# A nanobody against a sigma-70 region 4 protein

A glutamate on a target helix sits within hydrogen-bonding reach of the nanobody's CDR2 loop. It belongs to the RNA polymerase sigma-70 region 4 domain-containing protein of *Anaerotruncus colihominis*.

Target sequence: MYQKKRRTASDIQGRDGKTNQEKKAYLGQYRANEWEIRRLQDELADIRAQEQRLDRLFGGASYAGMRSLDELDMRIRECLHEHVALRDEIEATIRTVPEERLRTLLRFRHINGWTLERIAGEMNYSYMQICRLHGKALSEMML

Starting nanobody: QVQLVESGGGLVQPGRSLRLSCAASGYTYSFPLMAWYRQAPGKQRELVASIGRSGVAFYADSVKGRFTISRDNGKNTVYLQMNSLKPEDTAVYYCNVVGTDYWGQGTQVTVSS

Backbone model:
């Protein structure tokens, strides 16, 4: 019998041929999109505050300021559509994990954005146990 | 490094069709959500359509009924079938992996009589 060279533990592939690092990168796209939405919302709030200051000083909003608000508002709406679509796709992928406990862990981590420490407390496990379960969940998830 | 390469753009008359392709490389799995954006001169880049790994699609109102997005997960390739093209569709079309900074260089579509 012939055995092939093995990778390190972080490179160990699940039954779908994908590493846990790749699965974390896949799942991380949802949270990355949420951070961009928050950044855009903060930018919008800043522009509105600037428009209010100008309005108090000179009476009436400038036409240029209104166009910037409309364009940014449209971009936020586009990102929100993408955010919902991302969540649906990532949820469907999480459902490939057979064990409900592991699916719940992945949702807390990658949808809700909880730290592993918080998840350990909520699910009544030690931090080390949650790290192990998270690795197991990633390996069982089918990309 | 992930690379996205768009193709299929060109100059066409109004009412004609084009099919755009976006091939992704440097990944070993299908992306959860891929999108087409377009940018006309002097305008901001805007979302045209997106498609999930499951095949569920979204379309901007301006292209609904005329454009169809599809994907081949095995080839990590996304397509945009553009029918009934109008001069307003003139733009550089970009593909993007949603939730990342991965963008293609774009392909020019010009609709002119």

Numbering runs sequentially along each chain, without an antibody scheme. All structures here are modeled, so read every binding effect as a prediction.

That glutamate, Glu89, hydrogen-bonds with binder Arg53 and Ser54. Nearby, binder Pro32, Leu33 and Val98 gather around target Leu86. This starting design is our first lead.

## 1. Positions 32 and 54

If we mutate proline 32 to isoleucine and serine 54 to threonine, we see much looser predicted binding. In the current lead, Pro32 rests against target Tyr26, Gln29 and Leu86. Branched side chains may crowd the interface, but the candidate cannot be placed reliably enough to tell.

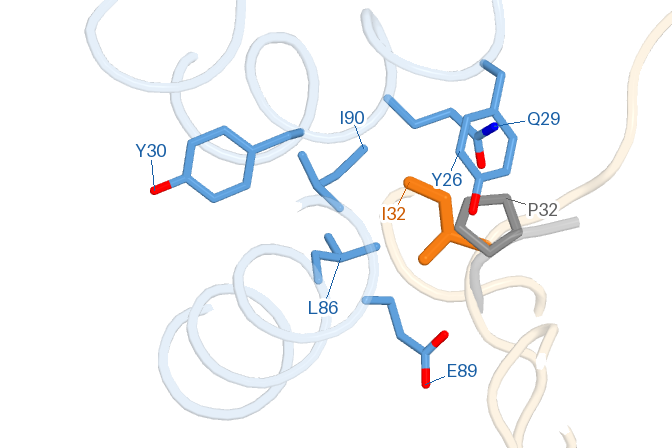
Proline 32 to isoleucine near target Tyr26 and Leu86, with the old side chain gray, the new one orange and target residues blue. The close-ups each come from a single predicted structure, whose polar contacts are dashed; the text counts only contacts that most of the models share.

## 2. Positions 31, 32 and 53

Changing phenylalanine 31 to tryptophan, proline 32 to aspartate and arginine 53 to serine seems to hurt modeled binding badly. No dependable pose emerges. Aspartate may put an unwelcome charge beside target Leu86, while serine lacks arginine's reach toward target Leu143.

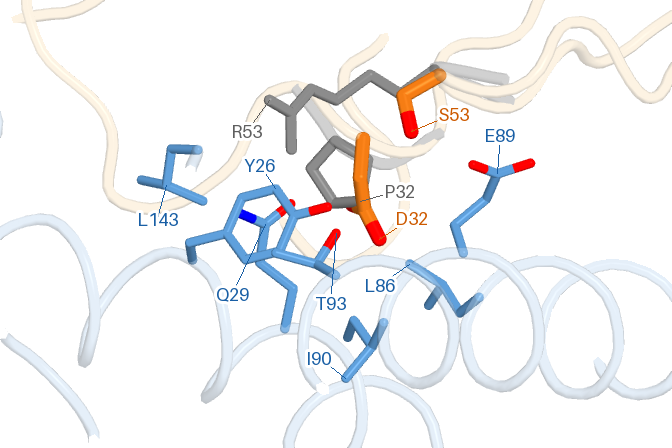
Proline 32 to aspartate and arginine 53 to serine, overlaid on the earlier pose near target Leu86 and Leu143.

## 3. Positions 33 and 54

The variant with leucine 33 to valine and serine 54 to glycine shows sharply reduced predicted binding. Its placement is uncertain. Valine may fall short of target Glu82, Ala85 and Leu86, which leucine contacts, and glycine offers no hydroxyl to target Glu89.

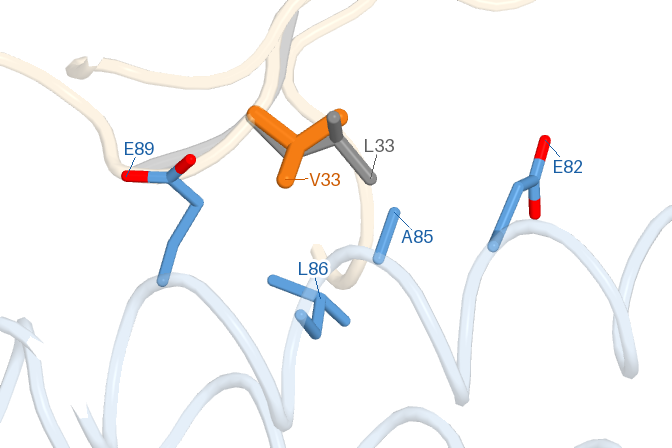
Leucine 33 to valine beside target Glu82, Ala85 and Leu86.

## 4. Positions 28 and 54

Here threonine 28 to isoleucine with serine 54 to alanine greatly lowers computed binding. The original residues hydrogen-bond to target Glu22 and Glu89, respectively. Hydroxyls suit carboxylates, so removing them may explain why the pose is unresolved.

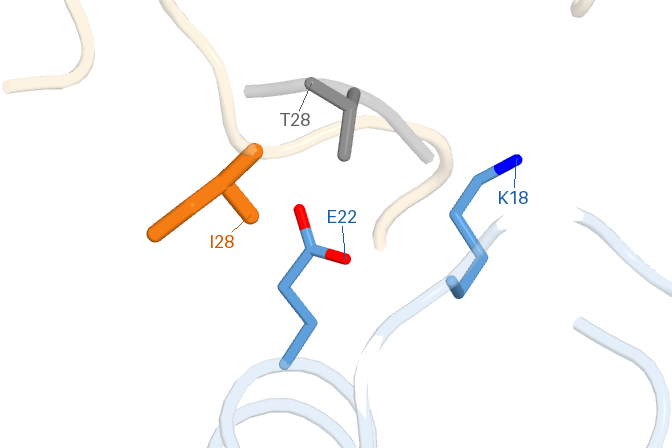
Threonine 28 to isoleucine, overlaid on the earlier pose near target Lys18 and Glu22.

## 5. Positions 54 and 58

If we mutate serine 54 to tyrosine and phenylalanine 58 to glutamine, we expect far looser binding. Glutamine removes the ring that lies against target His81, and tyrosine adds bulk near target Glu89. Without a trustworthy pose, either could be responsible.

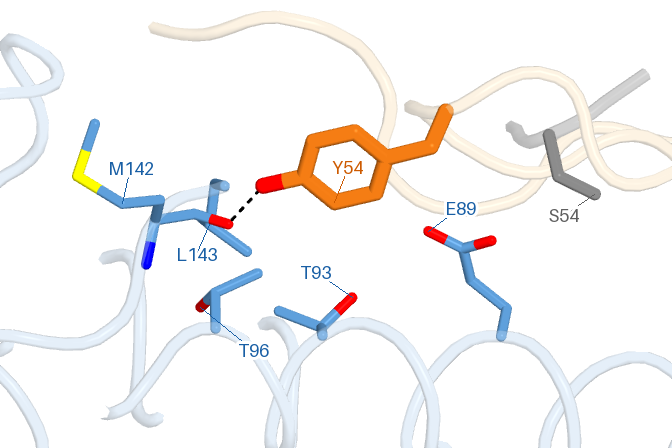
Serine 54 to tyrosine near target Glu89 and Thr93.

## 6. Positions 32, 33 and 98

Changing proline 32 to valine, leucine 33 to phenylalanine and valine 98 to isoleucine seems to hurt predicted binding severely. All three original residues touch target Leu86. The replacements remain hydrophobic yet yield no convincing complex, suggesting that shape matters here.

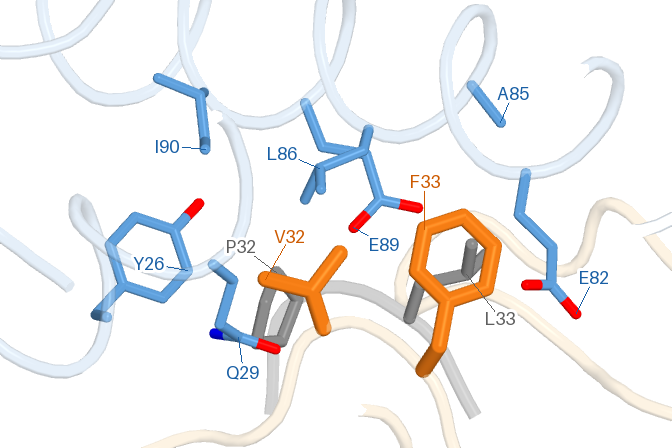
Proline 32 to valine and leucine 33 to phenylalanine around target Leu86.

## 7. Positions 29, 32 and 33

The variant with tyrosine 29 to glycine, proline 32 to serine and leucine 33 to phenylalanine shows greatly reduced modeled binding. Its orientation is unclear. Glycine deletes the ring touching target Lys18, Glu22, Tyr26 and Leu143, while the other mutations may disturb packing around target Leu86.

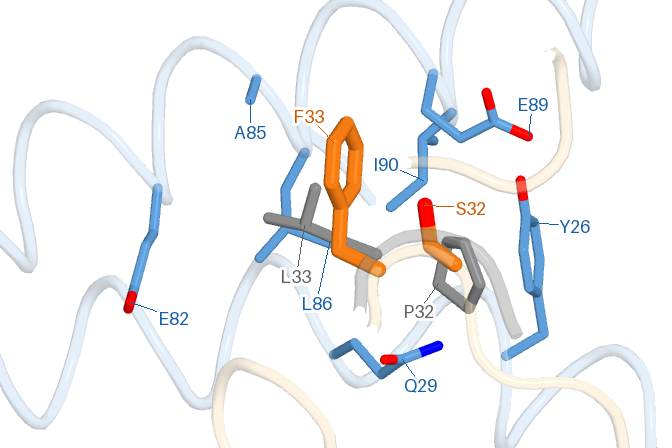
Proline 32 to serine and leucine 33 to phenylalanine near target Tyr26 and Leu86.

## 8. Positions 53 and 99

Here arginine 53 to lysine with glycine 99 to arginine raises predicted binding. Lys53 keeps the backbone hydrogen bond to target Glu89 but gives up target Leu143. Where glycine only grazed the surface, Arg99 lies against target Ala32, Asn33 and Glu36, forming a salt bridge with the last.

These gains plausibly outweigh its proximity to positively charged target Arg75, which also loses its hydrogen bond to binder Tyr37. Both mutations carry forward into the current lead.

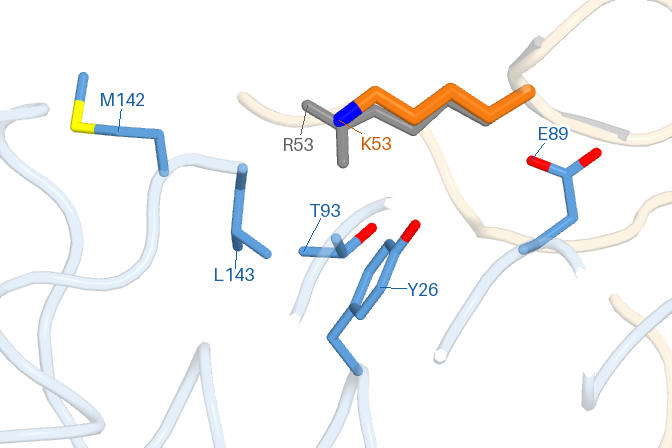
Arginine 53 to lysine near target Glu89 and Leu143.

## 9. Positions 54 and 101

If we mutate serine 54 to histidine and aspartate 101 to glutamate, we see much looser computed binding. His54 retains the hydrogen bonds to target Glu89 and adds packing there and on Ala92. Binder position 101 makes no consistent contact either way.

Elsewhere, binder Tyr29 loses target Glu22 and Leu143, and binder Arg45 approaches the like charge of target Arg75. Other contacts form, however, so the contacts do not clearly explain the drop.

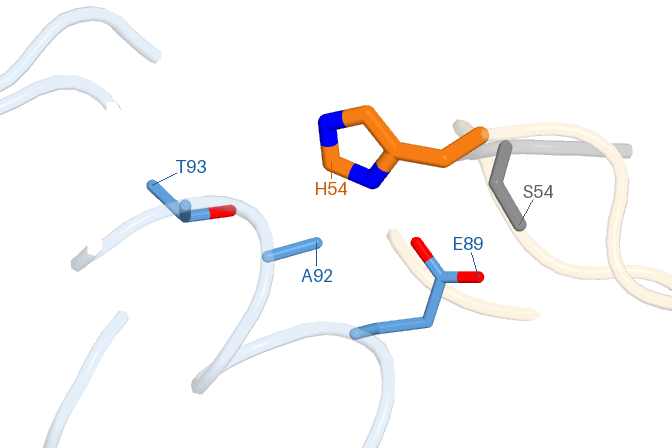
Serine 54 to histidine beside target Glu89, Ala92 and Thr93.

## 10. Positions 29, 30 and 54

Changing tyrosine 29 to phenylalanine, serine 30 to alanine and serine 54 to histidine seems to help predicted binding. The nanobody shifts. His54 keeps the bonds to target Glu89, adds hydrogen bonds to Thr93 and the Met142 backbone, and leans on Leu143. Binder Phe29 retains only target Lys18, and Ala30, like the serine, merely brushes the target.

Histidine can both hydrogen-bond and pack, but it also appears in candidate 9, so its value probably depends on the accompanying mutations and pose. All three mutations join the current lead.

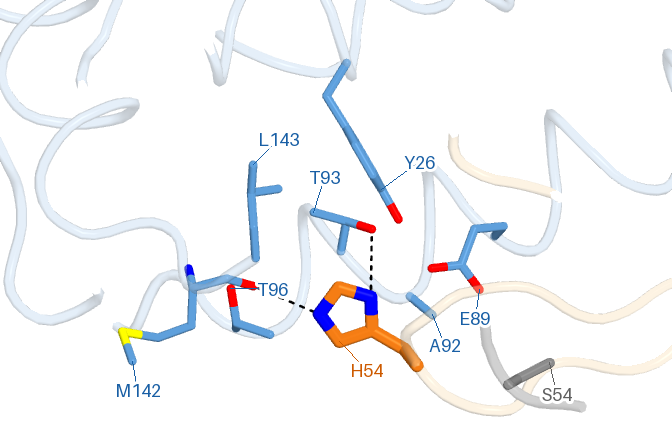
Serine 54 to histidine among target Glu89, Thr93, Met142 and Leu143.

## 11. Positions 52, 54 and 56

The variant with glycine 52 to alanine, histidine 54 to lysine and valine 56 to alanine shows much reduced predicted binding. No reliable arrangement appears. Flexible lysine may fail to reproduce histidine's hydrogen bonds, and Ala56 trims a side chain that rests on target Asp88 and Glu89.

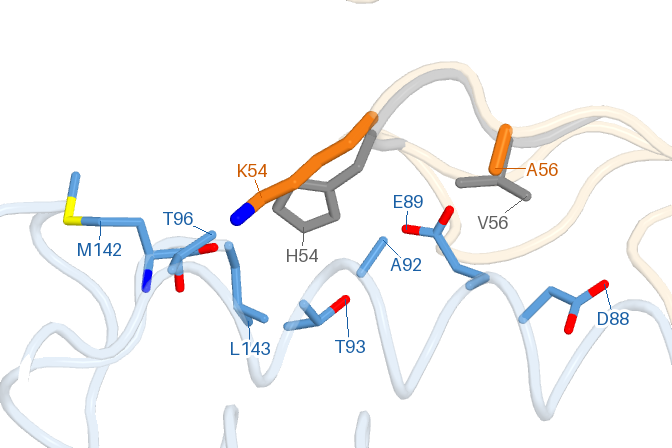
Histidine 54 to lysine and valine 56 to alanine, overlaid on the earlier pose near target Asp88, Glu89 and Thr93.

## 12. Positions 56 and 99

Here valine 56 to isoleucine with arginine 99 to tyrosine steeply lowers modeled binding. In the current lead, Arg99 now hydrogen-bonds to target Gln29 and Asn33 and reaches Leu86. A rigid ring may be unable to follow that path, although the new geometry is uncertain.

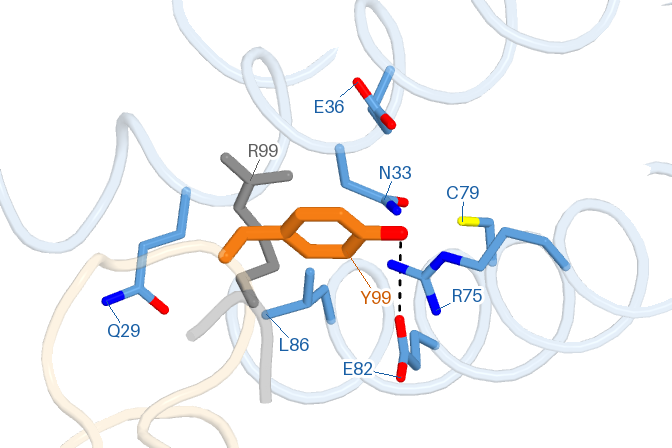
Arginine 99 to tyrosine near target Gln29, Asn33 and Leu86.

## 13. Positions 33, 52 and 58

If we mutate leucine 33 to lysine, glycine 52 to asparagine and phenylalanine 58 to leucine, we expect far looser binding. The candidate finds no clear seat. Lysine would bring charge against nonpolar target Ala85 and Leu86, and Leu58 may cover target His81, Val84 and Ala85 less well than the ring does.

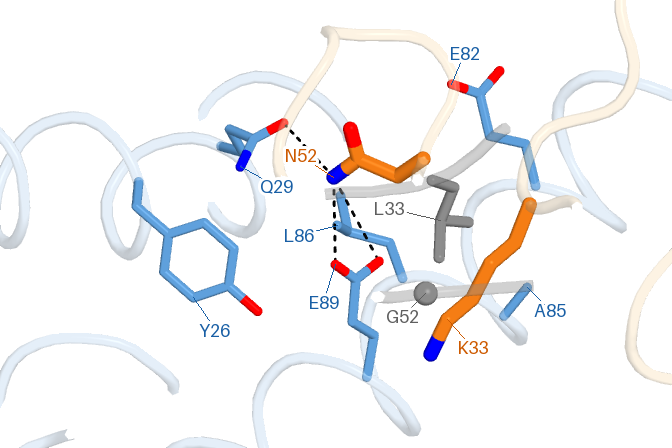
Leucine 33 to lysine and glycine 52 to asparagine near target Ala85, Leu86 and Glu89.

## 14. Positions 30, 32 and 56

Changing alanine 30 to threonine, proline 32 to phenylalanine and valine 56 to alanine seems to hurt computed binding heavily. The pose is doubtful. Phenylalanine may overfill proline's space between target Tyr26 and Leu86, while Ala56 offers target Asp88 less surface.

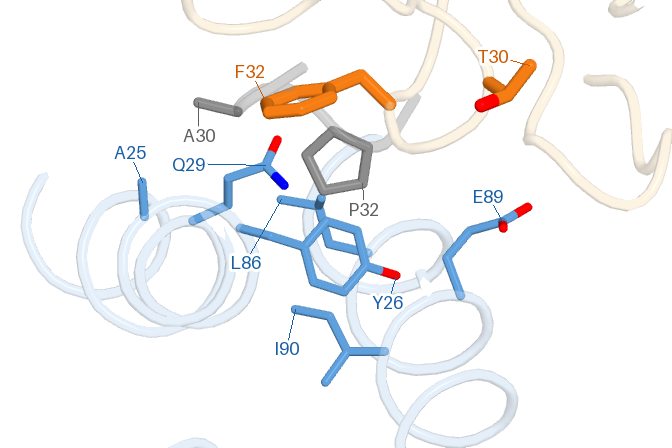
Proline 32 to phenylalanine and alanine 30 to threonine near target Ala25, Tyr26 and Leu86.

## 15. Positions 29 and 98

The variant with phenylalanine 29 to methionine and valine 98 to leucine shows strongly reduced predicted binding. Met29 lets go of target Lys18, while Leu98 still touches target Glu82. Binder Phe31, Pro32 and Tyr37 lose packing against target Gln29, Leu86 and Glu78, respectively, suggesting that conservative mutations can disturb the wider interface.

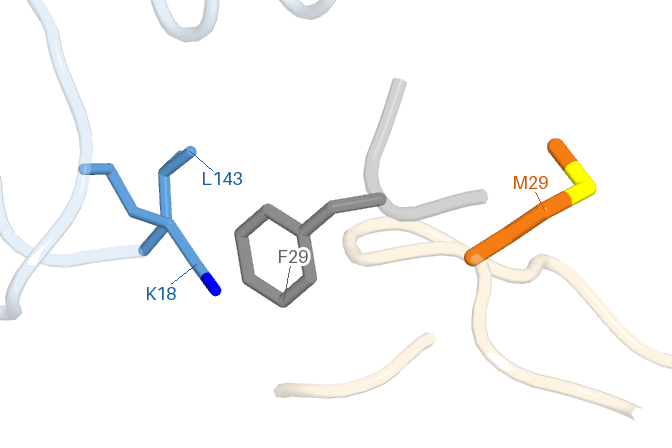
Phenylalanine 29 to methionine with target Lys18 and Leu143.

## 16. Positions 29, 31 and 99

Here phenylalanine 29 to tyrosine, phenylalanine 31 to methionine and arginine 99 to phenylalanine together lower modeled binding drastically. No credible pose results. Phe99 lacks side-chain hydrogen-bond donors for target Gln29 and Asn33, and losing the Phe31 ring against Gln29 may add to the cost.

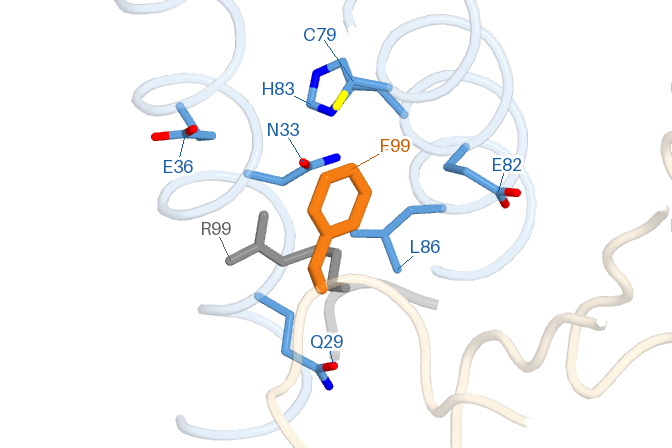
Arginine 99 to phenylalanine near target Gln29 and Asn33.

## 17. Positions 30, 33 and 54

If we mutate alanine 30 to valine, leucine 33 to valine and histidine 54 to phenylalanine, we see much looser predicted binding. The new contacts cannot be read reliably. Phenylalanine lacks histidine's nitrogens for bonding near target Glu89 and Thr93, and Val33 may leave a gap beside target Leu86.

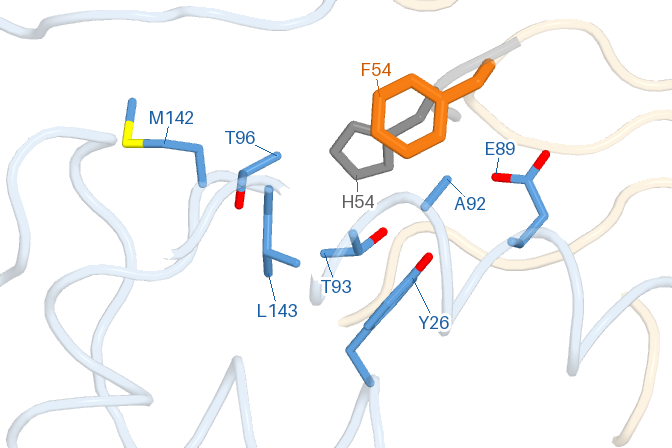
Histidine 54 to phenylalanine near target Glu89, Thr93 and Met142.

## What the target wants

Candidate 10 is the best overall, with far better predicted binding than the start and a moderately confident interface. It carries Phe29, Ala30, Lys53, His54 and Arg99.

Final nanobody: QVQLVESGGGLVQPGRSLRLSCAASGYTFAFPLMAWYRQAPGKQRELVASIGKHGVAFYADSVKGRFTISRDNGKNTVYLQMNSLKPEDTAVYYCNVVRTDYWGQGTQVTVSS

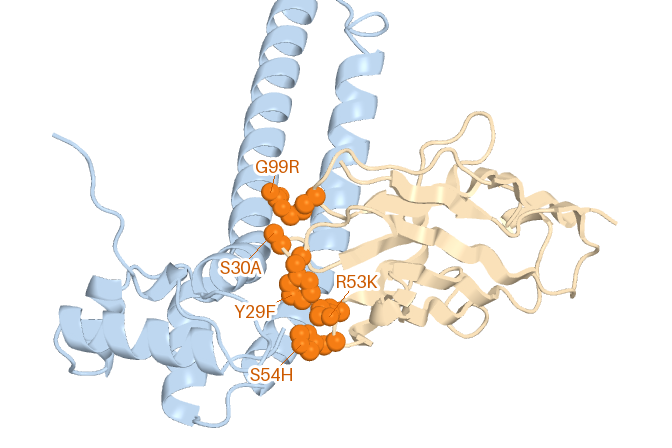
The final complex, with the target pale blue, the binder pale orange and mutated side chains as orange spheres.

The predictions favor a closely fitted nonpolar center, with compact binder Pro32 and aliphatic Leu33 against target Leu86. Around it, binder rings Phe29, Phe31, Tyr37 and Phe58 meet target Lys18, Gln29, Glu78 and His81, respectively. They also favor side chains that both pack and hydrogen-bond: a long arginine at 99 toward target Gln29 and Asn33 and, alongside binder Phe29 and Ala30, histidine at 54 toward target Glu89 and Thr93.

They disfavor candidates that reshape or charge binder positions 32 and 33, remove the ring at 29 or 58, strip hydrogen bonding from 54, or put an aromatic at 99. Because every candidate combines mutations, these preferences remain inferences.